# Reading a nanobody interface on a Marivivens DUF4864 protein

The target is a DUF4864 domain-containing protein from Marivivens, and the sequence used here may be a single domain of it. The binding site combines a helical surface, rich in hydrophobic side chains, with a neighboring loop and strands. The binder is a 118-residue nanobody.

Target sequence: MKTPIALILSLAALPVAAQDTSAIADIIDEQMQAFEARDIDRAFSFASPSLQRMFGSAEIFGHMVENGYSTVWNNTSVSYLALRQERGQWVQRVMVQDAEGAIVLFDYYMIENGDSWQIDAVTPIDVPAGMA

Starting nanobody: QVQLQESGGGLVQAGGSLRLSCAASAADFSSYYMGWYRQAPGKERAAAAAAAPGGSTPAADSVKGRFTISRDNAKNTVYLQMNSLKPEDTAVYYCAAIPLARLGYIYWGQGTQVTVSS

Backbone model:
Amino acid sequence: MKTPIALILSLAALPVAAQDTSAIADIIDEQMQAFEARDIDRAFSFASPSLQRMFGSAEIFGHMVENGYSTVWNNTSVSYLALRQERGQWVQRVMVQDAEGAIVLFDYYMIENGDSWQIDAVTPIDVPAGMA
Amino acid sequence: QVQLQESGGGLVQAGGSLRLSCAASAADFSSYYMGWYRQAPGKERAAAAAAAPGGSTPAADSVKGRFTISRDNAKNTVYLQMNSLKPEDTAVYYCAAIPLARLGYIYWGQGTQVTVSS
Repeated sequence: MKTPIALILSLAALPVAAQDTSAIADIIDEQMQAFEARDIDRAFSFASPSLQRMFGSAEIFGHMVENGYSTVWNNTSVSYLALRQERGQWVQRVMVQDAEGAIVLFDYYMIENGDSWQIDAVTPIDVPAGMA
Repeated sequence: QVQLQESGGGLVQAGGSLRLSCAASAADFSSYYMGWYRQAPGKERAAAAAAAPGGSTPAADSVKGRFTISRDNAKNTVYLQMNSLKPEDTAVYYCAAIPLARLGYIYWGQGTQVTVSS
């Protein structure tokens, strides 16, 4: 037994984290595919009611993503990294690569709505030089 | 933090025009997606028009062709030109800033009243 047992005691994570990662990652993955397909109505449908009210329409939402989140708009590869809780909200870290080879990390803030998940906020995280 | 201050509201006859201004106090204005929102009596606040830092300016269907948003990054200012005003445009108009560093957060101005008389 050479691994420290304390690191394995991220103890609430195994059954809940595996389930949440699969369902959460599926929602994010479907939105990424919608952006790739330029199906902006579908991409907008994965946003929480709060985000939907903020933009008011799929057209304005898509305009913001295209102009402010271009790696997401042009995504070609998506990898799902750490899943954590922050103030009771599930946060999925996602690594996104675009068609030009740019790599950006994002934190996707998720809310549960009935039997599904919705995207409530997204925060880009800069990748340190030499790690990309 | 960003602080937003709207001006240019008032009373206008139907068919008239108004120009709203929003002065932003921000260290990096170009890092914000800017918008004009409105709240009519008895309704929820809704987006009317938006302006990316260097991009196009989408608008809600109800105001397309009549309202034009513009931004001056050098002056930290966003404008809303409202033409062919209708009584249905009567609302409190709010300037808003969405930081590109955090989608899902929004800064609001205090609002300016626009009243369109028939």

Numbering runs sequentially along each chain and follows no antibody scheme. The target's helices contribute Leu51, Met54, Phe55, Glu59, Ile60, His63, Met64, Asn67 and Gly68. Its Tyr69 lies in a loop, while Tyr109 and Asp120 through Pro124 lie in strands.

Every structure and every change in binding described here comes from a computer model, and nothing has been measured. Each design makes one or more swaps in the parent, meaning the best design so far, and is compared with it.

## 1. Tyr33Arg

With Tyr33Arg in CDR1, predicted affinity decreases sharply. The parent's tyrosine rests against the target's Phe55, His63 and Met64, and forms hydrogen bonds with His63 and the backbone of Ile60. The model cannot place the arginine variant with confidence, so there are no new contacts to read. A flexible, charged side chain is probably a poor substitute for a ring on this largely nonpolar patch.

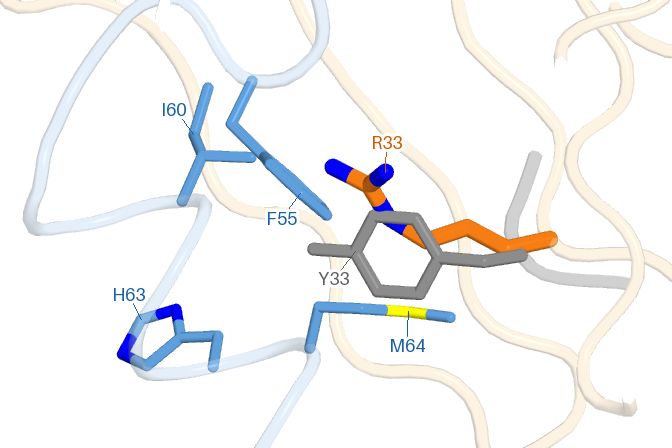
Tyr33Arg beside target Phe55, Ile60, His63 and Met64, with the old side chain in gray, the new one in orange and the target's residues in blue. The close-ups each come from a single predicted structure, whose polar contacts are dashed; only those that persist from model to model count as bonds in the text.

## 2. Tyr33Phe/Ser56Gly/Ile98Trp

The combination Tyr33Phe/Ser56Gly/Ile98Trp ranks worse than the parent. Phe33 lacks the tyrosine's hydroxyl and hydrogen bonds, and now lies against target Met64, Asn67 and Gly68. In CDR2, Ser56 hydrogen-bonds to target His63, whereas glycine only grazes it. In CDR3, Trp98 meets target Met64 instead of Met54 and Phe55, and the binder's Leu103 loses touch with target Leu51. The lost hydrogen bonds and rearranged packing could both contribute, and no single swap can be blamed.

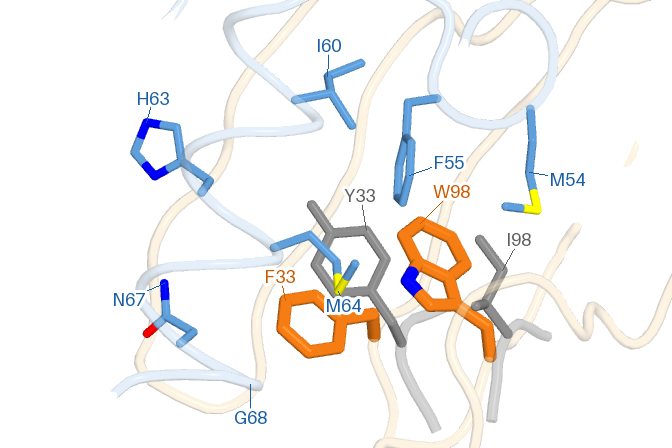
Tyr33Phe and Ile98Trp with target Met54, Phe55, Ile60, His63, Met64, Asn67 and Gly68.

## 3. Ala101Asp/Leu103Val/Tyr105Lys

Ala101Asp/Leu103Val/Tyr105Lys, all in CDR3, is predicted to improve binding and becomes the parent. Before and after, position 101 only brushes target Tyr69, Thr123 and Pro124, and position 105 only brushes Met54.

The visible change is at 103. Leucine contacts the target's Leu51, Phe55, Met64, Tyr69 and Val122. Valine keeps Phe55, Met64 and Tyr69, along with a backbone-to-backbone hydrogen bond to Val122, but gives up a backbone hydrogen bond to Tyr69. Fewer contacts do not explain a gain, and this design alone cannot say which swap helps.

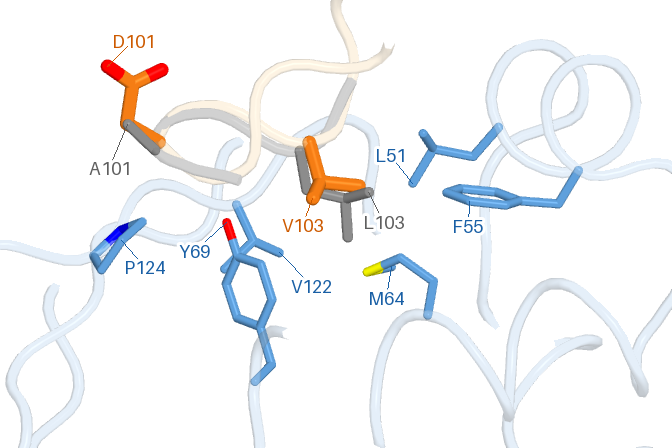
Leu103Val and Ala101Asp with target Leu51, Phe55, Met64, Tyr69, Val122 and Pro124.

## 4. Tyr33Ser/Ser56Ala/Val103Phe

Tyr33Ser/Ser56Ala/Val103Phe is computed to be strongly unfavorable, and no reliable complex emerges. Serine removes the ring that covers target Ile60, His63 and Met64. Alanine removes the hydroxyl at 56 that can bond to target His63. Phenylalanine adds bulk where valine sits against target Phe55, Met64 and Tyr69. Any of these could disrupt the fit.

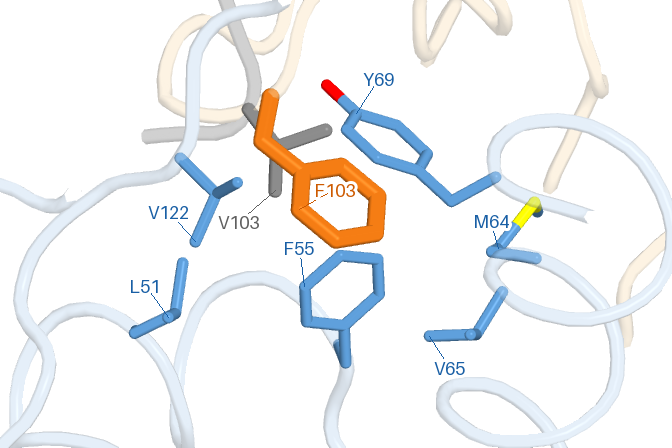
Val103Phe among target Leu51, Phe55, Met64, Val65, Tyr69 and Val122.

## 5. Asp101Tyr

Predicted affinity increases with Asp101Tyr, and the swap is carried forward. Like aspartate, tyrosine makes only glancing contact with target Tyr69, Thr123 and Pro124, though it also skims Val122. An uncharged ring may suit this mostly nonpolar edge better than a carboxylate, but such light contacts leave the reason uncertain.

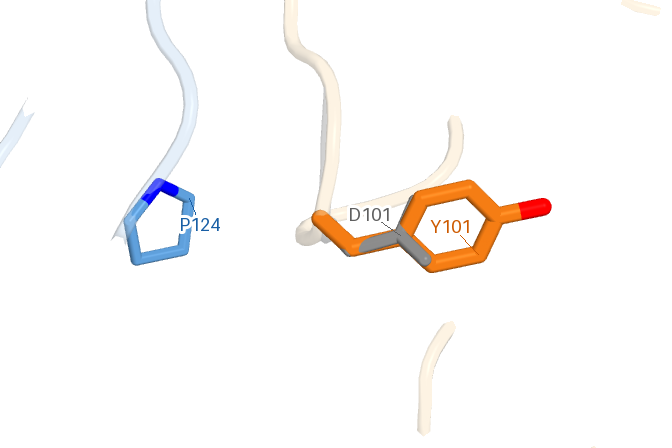
Asp101Tyr near target Pro124.

## 6. Val103Leu

Restoring the original residue with Val103Leu is predicted to impair binding. Leucine keeps valine's contacts, adds packing against target Val122 and regains the backbone hydrogen bond to target Tyr69. The contacts therefore do not account for the loss. The isolated swap does show that valine is preferred in this parent, and that a longer list of contacts need not mean a better design.

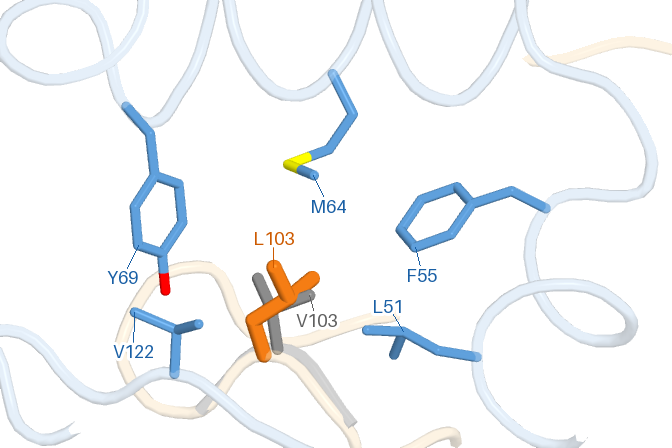
Val103Leu with target Leu51, Phe55, Met64, Tyr69 and Val122.

## 7. Ile98Thr/Leu100Ile/Gly104Leu

Ile98Thr/Leu100Ile/Gly104Leu ranks far worse, leaving the binder's position uncertain. In the parent, Ile98 covers target Met54 and Phe55, a surface that the smaller, more polar threonine may suit less well. Leu100 lies against target Met64 and Gly68, with its backbone bonded to Tyr69, and isoleucine moves the side-chain branch closer to that backbone. Gly104 sits lightly against target Leu51, Met54, Asp120 and Ala121, where leucine would demand more room. The three effects cannot be separated here.

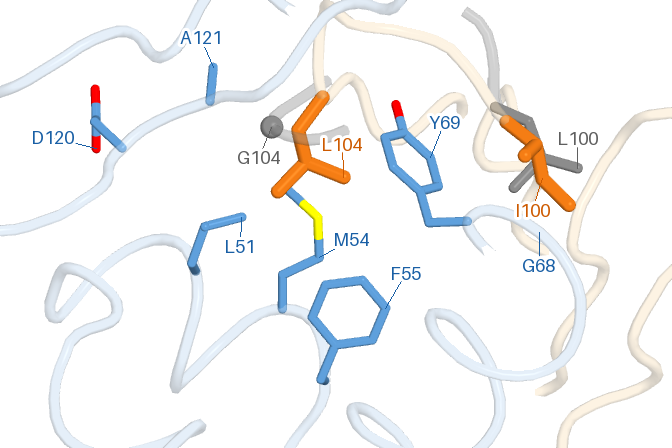
Leu100Ile and Gly104Leu, laid onto the parent's pose, with target Leu51, Met54, Phe55, Gly68, Tyr69, Asp120 and Ala121.

## 8. Gly104Leu

On its own, Gly104Leu is predicted to be very harmful, again with no trustworthy docking arrangement. This swap is thus enough to produce a loss like that of design 7, although it does not clear the other two. Glycine's faint contacts with target Leu51, Met54, Asp120 and Ala121 might look like spare room. More likely, the loop passes too close for a large side chain, or needs a backbone shape that glycine adopts easily.

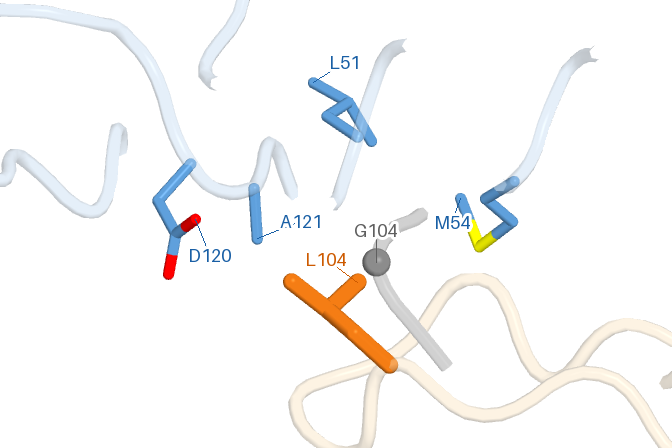
Gly104Leu beside target Leu51, Met54, Asp120 and Ala121.

## 9. Tyr33Ile/Arg102Tyr/Val103Leu

For Tyr33Ile/Arg102Tyr/Val103Leu, predicted affinity decreases steeply, and the model finds no convincing complex. Isoleucine is hydrophobic but cannot make Tyr33's side-chain hydrogen bonds to target Ile60 and His63. Tyrosine at 102 replaces an arginine that leans on target Tyr109, and leucine at 103 has already ranked worse in this parent. Losing Tyr33 is a plausible cause, given design 1, but is not isolated.

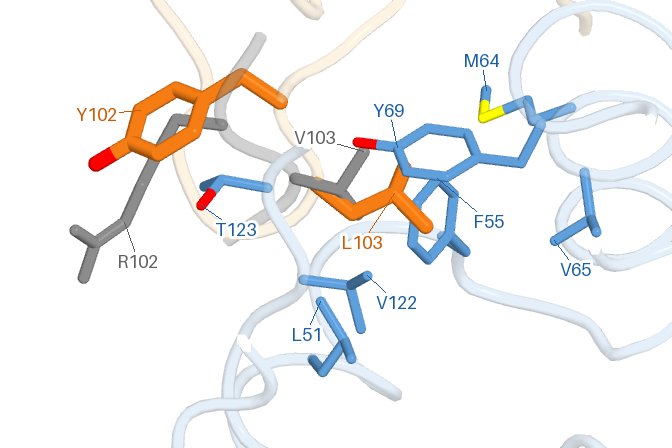
Val103Leu and Arg102Tyr with target Leu51, Phe55, Met64, Val65, Tyr69, Val122 and Thr123.

## 10. Ile98Leu

The single swap Ile98Leu is computed to be highly unfavorable. Isoleucine nestles against target Met54 and Phe55, while the leucine variant cannot be reliably positioned. The two residues have the same size and similar hydrophobicity, so shape is the likely difference. Isoleucine branches at its first side-chain carbon, which may fit this surface or steady the base of CDR3.

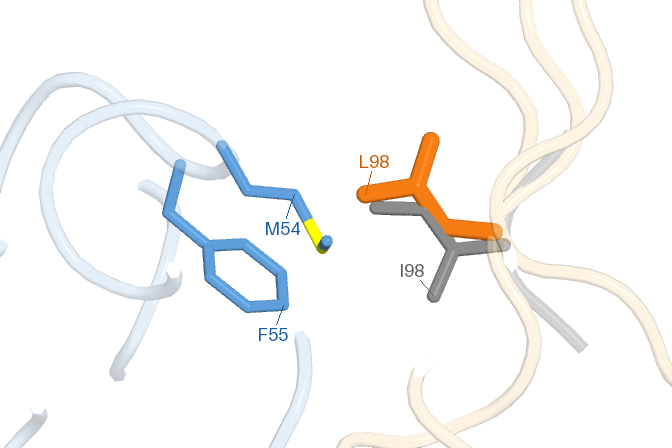
Ile98Leu, laid onto the parent's pose, with target Met54 and Phe55.

## 11. Pro58Ala

Pro58Ala in CDR2 is predicted to be helpful, making this the new parent. Proline touches target Ile60 and His63, and alanine keeps only His63. The gains appear elsewhere in the binder: the Thr57 backbone bonds to target His63, Leu100 settles against target Tyr69, and the Tyr101 backbone bonds to target Thr123. Removing proline's rigid ring may let the nanobody seat itself better, with effects reaching CDR3.

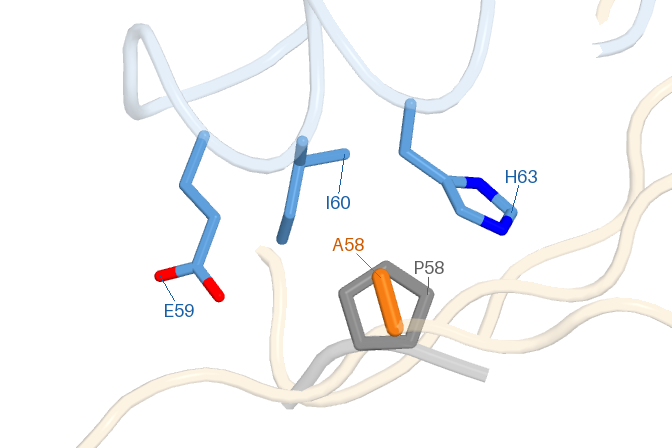
Pro58Ala near target Glu59, Ile60 and His63.

## 12. Val103Leu

In the parent carrying Ala58, Val103Leu leaves predicted affinity about unchanged, and valine stays. Leucine again adds packing against target Val122. However, the binder's Tyr33 loses packing with target Ile60, Tyr101 loses its bond to target Thr123, and Arg102 leaves target Tyr109. These changes may cancel out. Comparison with design 6 shows that a swap's effect can depend on the rest of the binder.

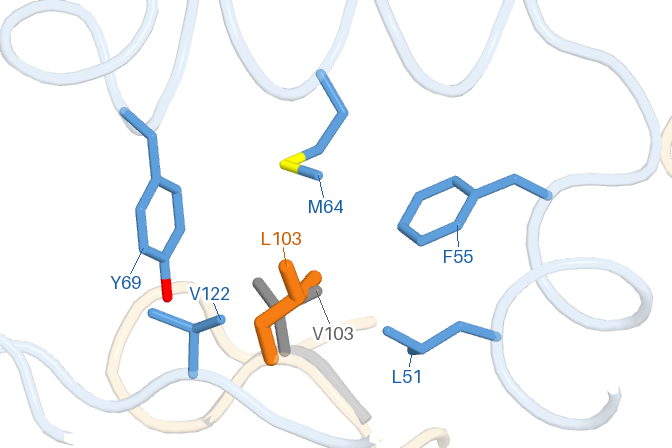
Val103Leu in the Ala58 background, with target Leu51, Phe55, Met64, Tyr69 and Val122.

## 13. Arg102Tyr

Arg102Tyr is predicted to be harmless but no improvement, so arginine remains. Tyrosine preserves the contact with target Tyr109 and adds one with Ala121. Both side chains offer a flat group to lay against a ring, and the positive charge appears dispensable. This makes the swap a less likely culprit in design 9, though that parent differs.

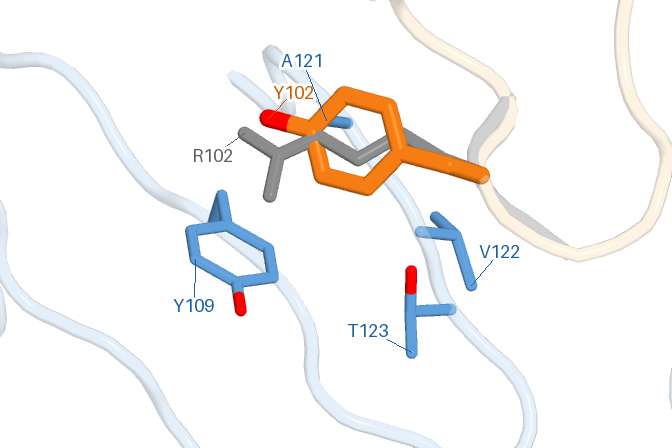
Arg102Tyr with target Tyr109, Ala121, Val122 and Thr123.

## 14. Ser56Tyr/Leu100Ile/Arg102Val

Ser56Tyr/Leu100Ile/Arg102Val is predicted to impair binding severely, and yields no dependable structure. Tyrosine puts a large ring where a small serine bonds to target His63. Isoleucine reshapes the side chain that lies against target Met64, Gly68 and Tyr69, and valine may be too short to reach target Tyr109. Leu100Ile also appears in design 7, but neither design tests it alone.

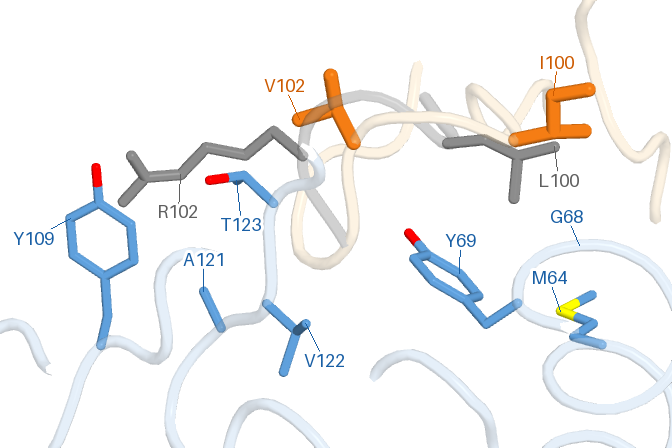
Leu100Ile and Arg102Val with target Met64, Gly68, Tyr69, Tyr109, Ala121, Val122 and Thr123.

## 15. Val103Tyr

Val103Tyr ranks far worse than the parent. Tyrosine keeps valine's contacts, extends to target Leu51, Phe61 and Val122, and adds a backbone hydrogen bond to Tyr69. Meanwhile, the binder's Leu100 loses its packing against target Tyr69. The ring may crowd this hydrophobic pocket or bury its hydroxyl without a partner, costs that a contact list would not reveal.

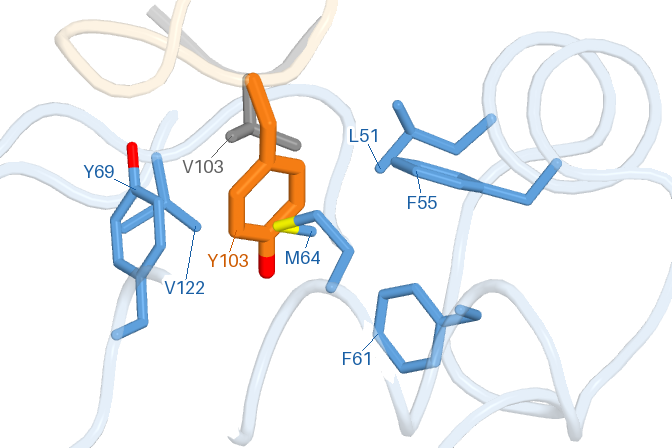
Val103Tyr among target Leu51, Phe55, Phe61, Met64, Tyr69 and Val122.

## The best design and what the target wants

Design 11 is the best overall. It differs from the start by Pro58Ala/Ala101Tyr/Leu103Val/Tyr105Lys, ranks far better, and has a confidently predicted interface.

Final nanobody: QVQLQESGGGLVQAGGSLRLSCAASAADFSSYYMGWYRQAPGKERAAAAAAAPGGSTAAADSVKGRFTISRDNAKNTVYLQMNSLKPEDTAVYYCAAIPLYRVGKIYWGQGTQVTVSS

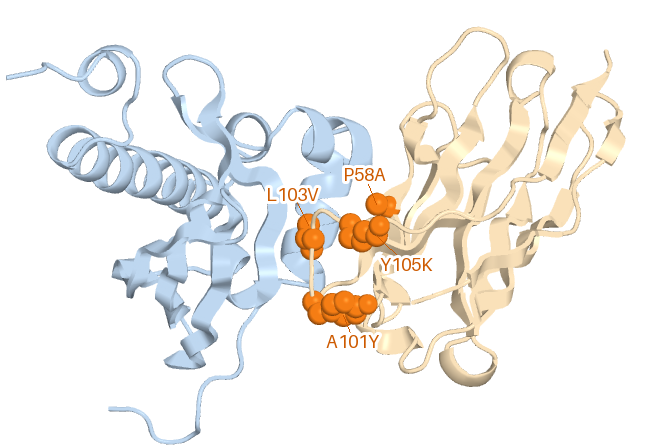
The final complex, with the target in pale blue, the binder in pale orange and the side chains that differ from the start as orange spheres.

On the target's helical face, the predictions favor binder Tyr33, whose ring and hydroxyl together engage Ile60, His63 and Met64. Alanine is preferred to proline at 58. Ser56 bonds to target His63, although it is never changed alone. In the framework, Tyr37 bonds to the backbone of target Met54, and Lys64 forms a salt bridge with target Glu59, which also lies near the binder's like-charged Asp61. These framework positions remain untested.

In CDR3, the predictions favor precise hydrophobic shapes: isoleucine at 98 against target Met54 and Phe55, and compact valine at 103 against Phe55, Met64 and Tyr69. Leucine at 103 at best matches valine. Glycine is favored at 104, and Leu100 is retained beside target Tyr69. Toward the strands, tyrosine outranks aspartate at 101, and 102 accepts arginine or tyrosine. The contribution of Lys105 is unresolved.

The predictions argue against replacing Tyr33, exchanging Ile98 even for leucine, and adding bulk at 103 or 104 merely to touch more of the target.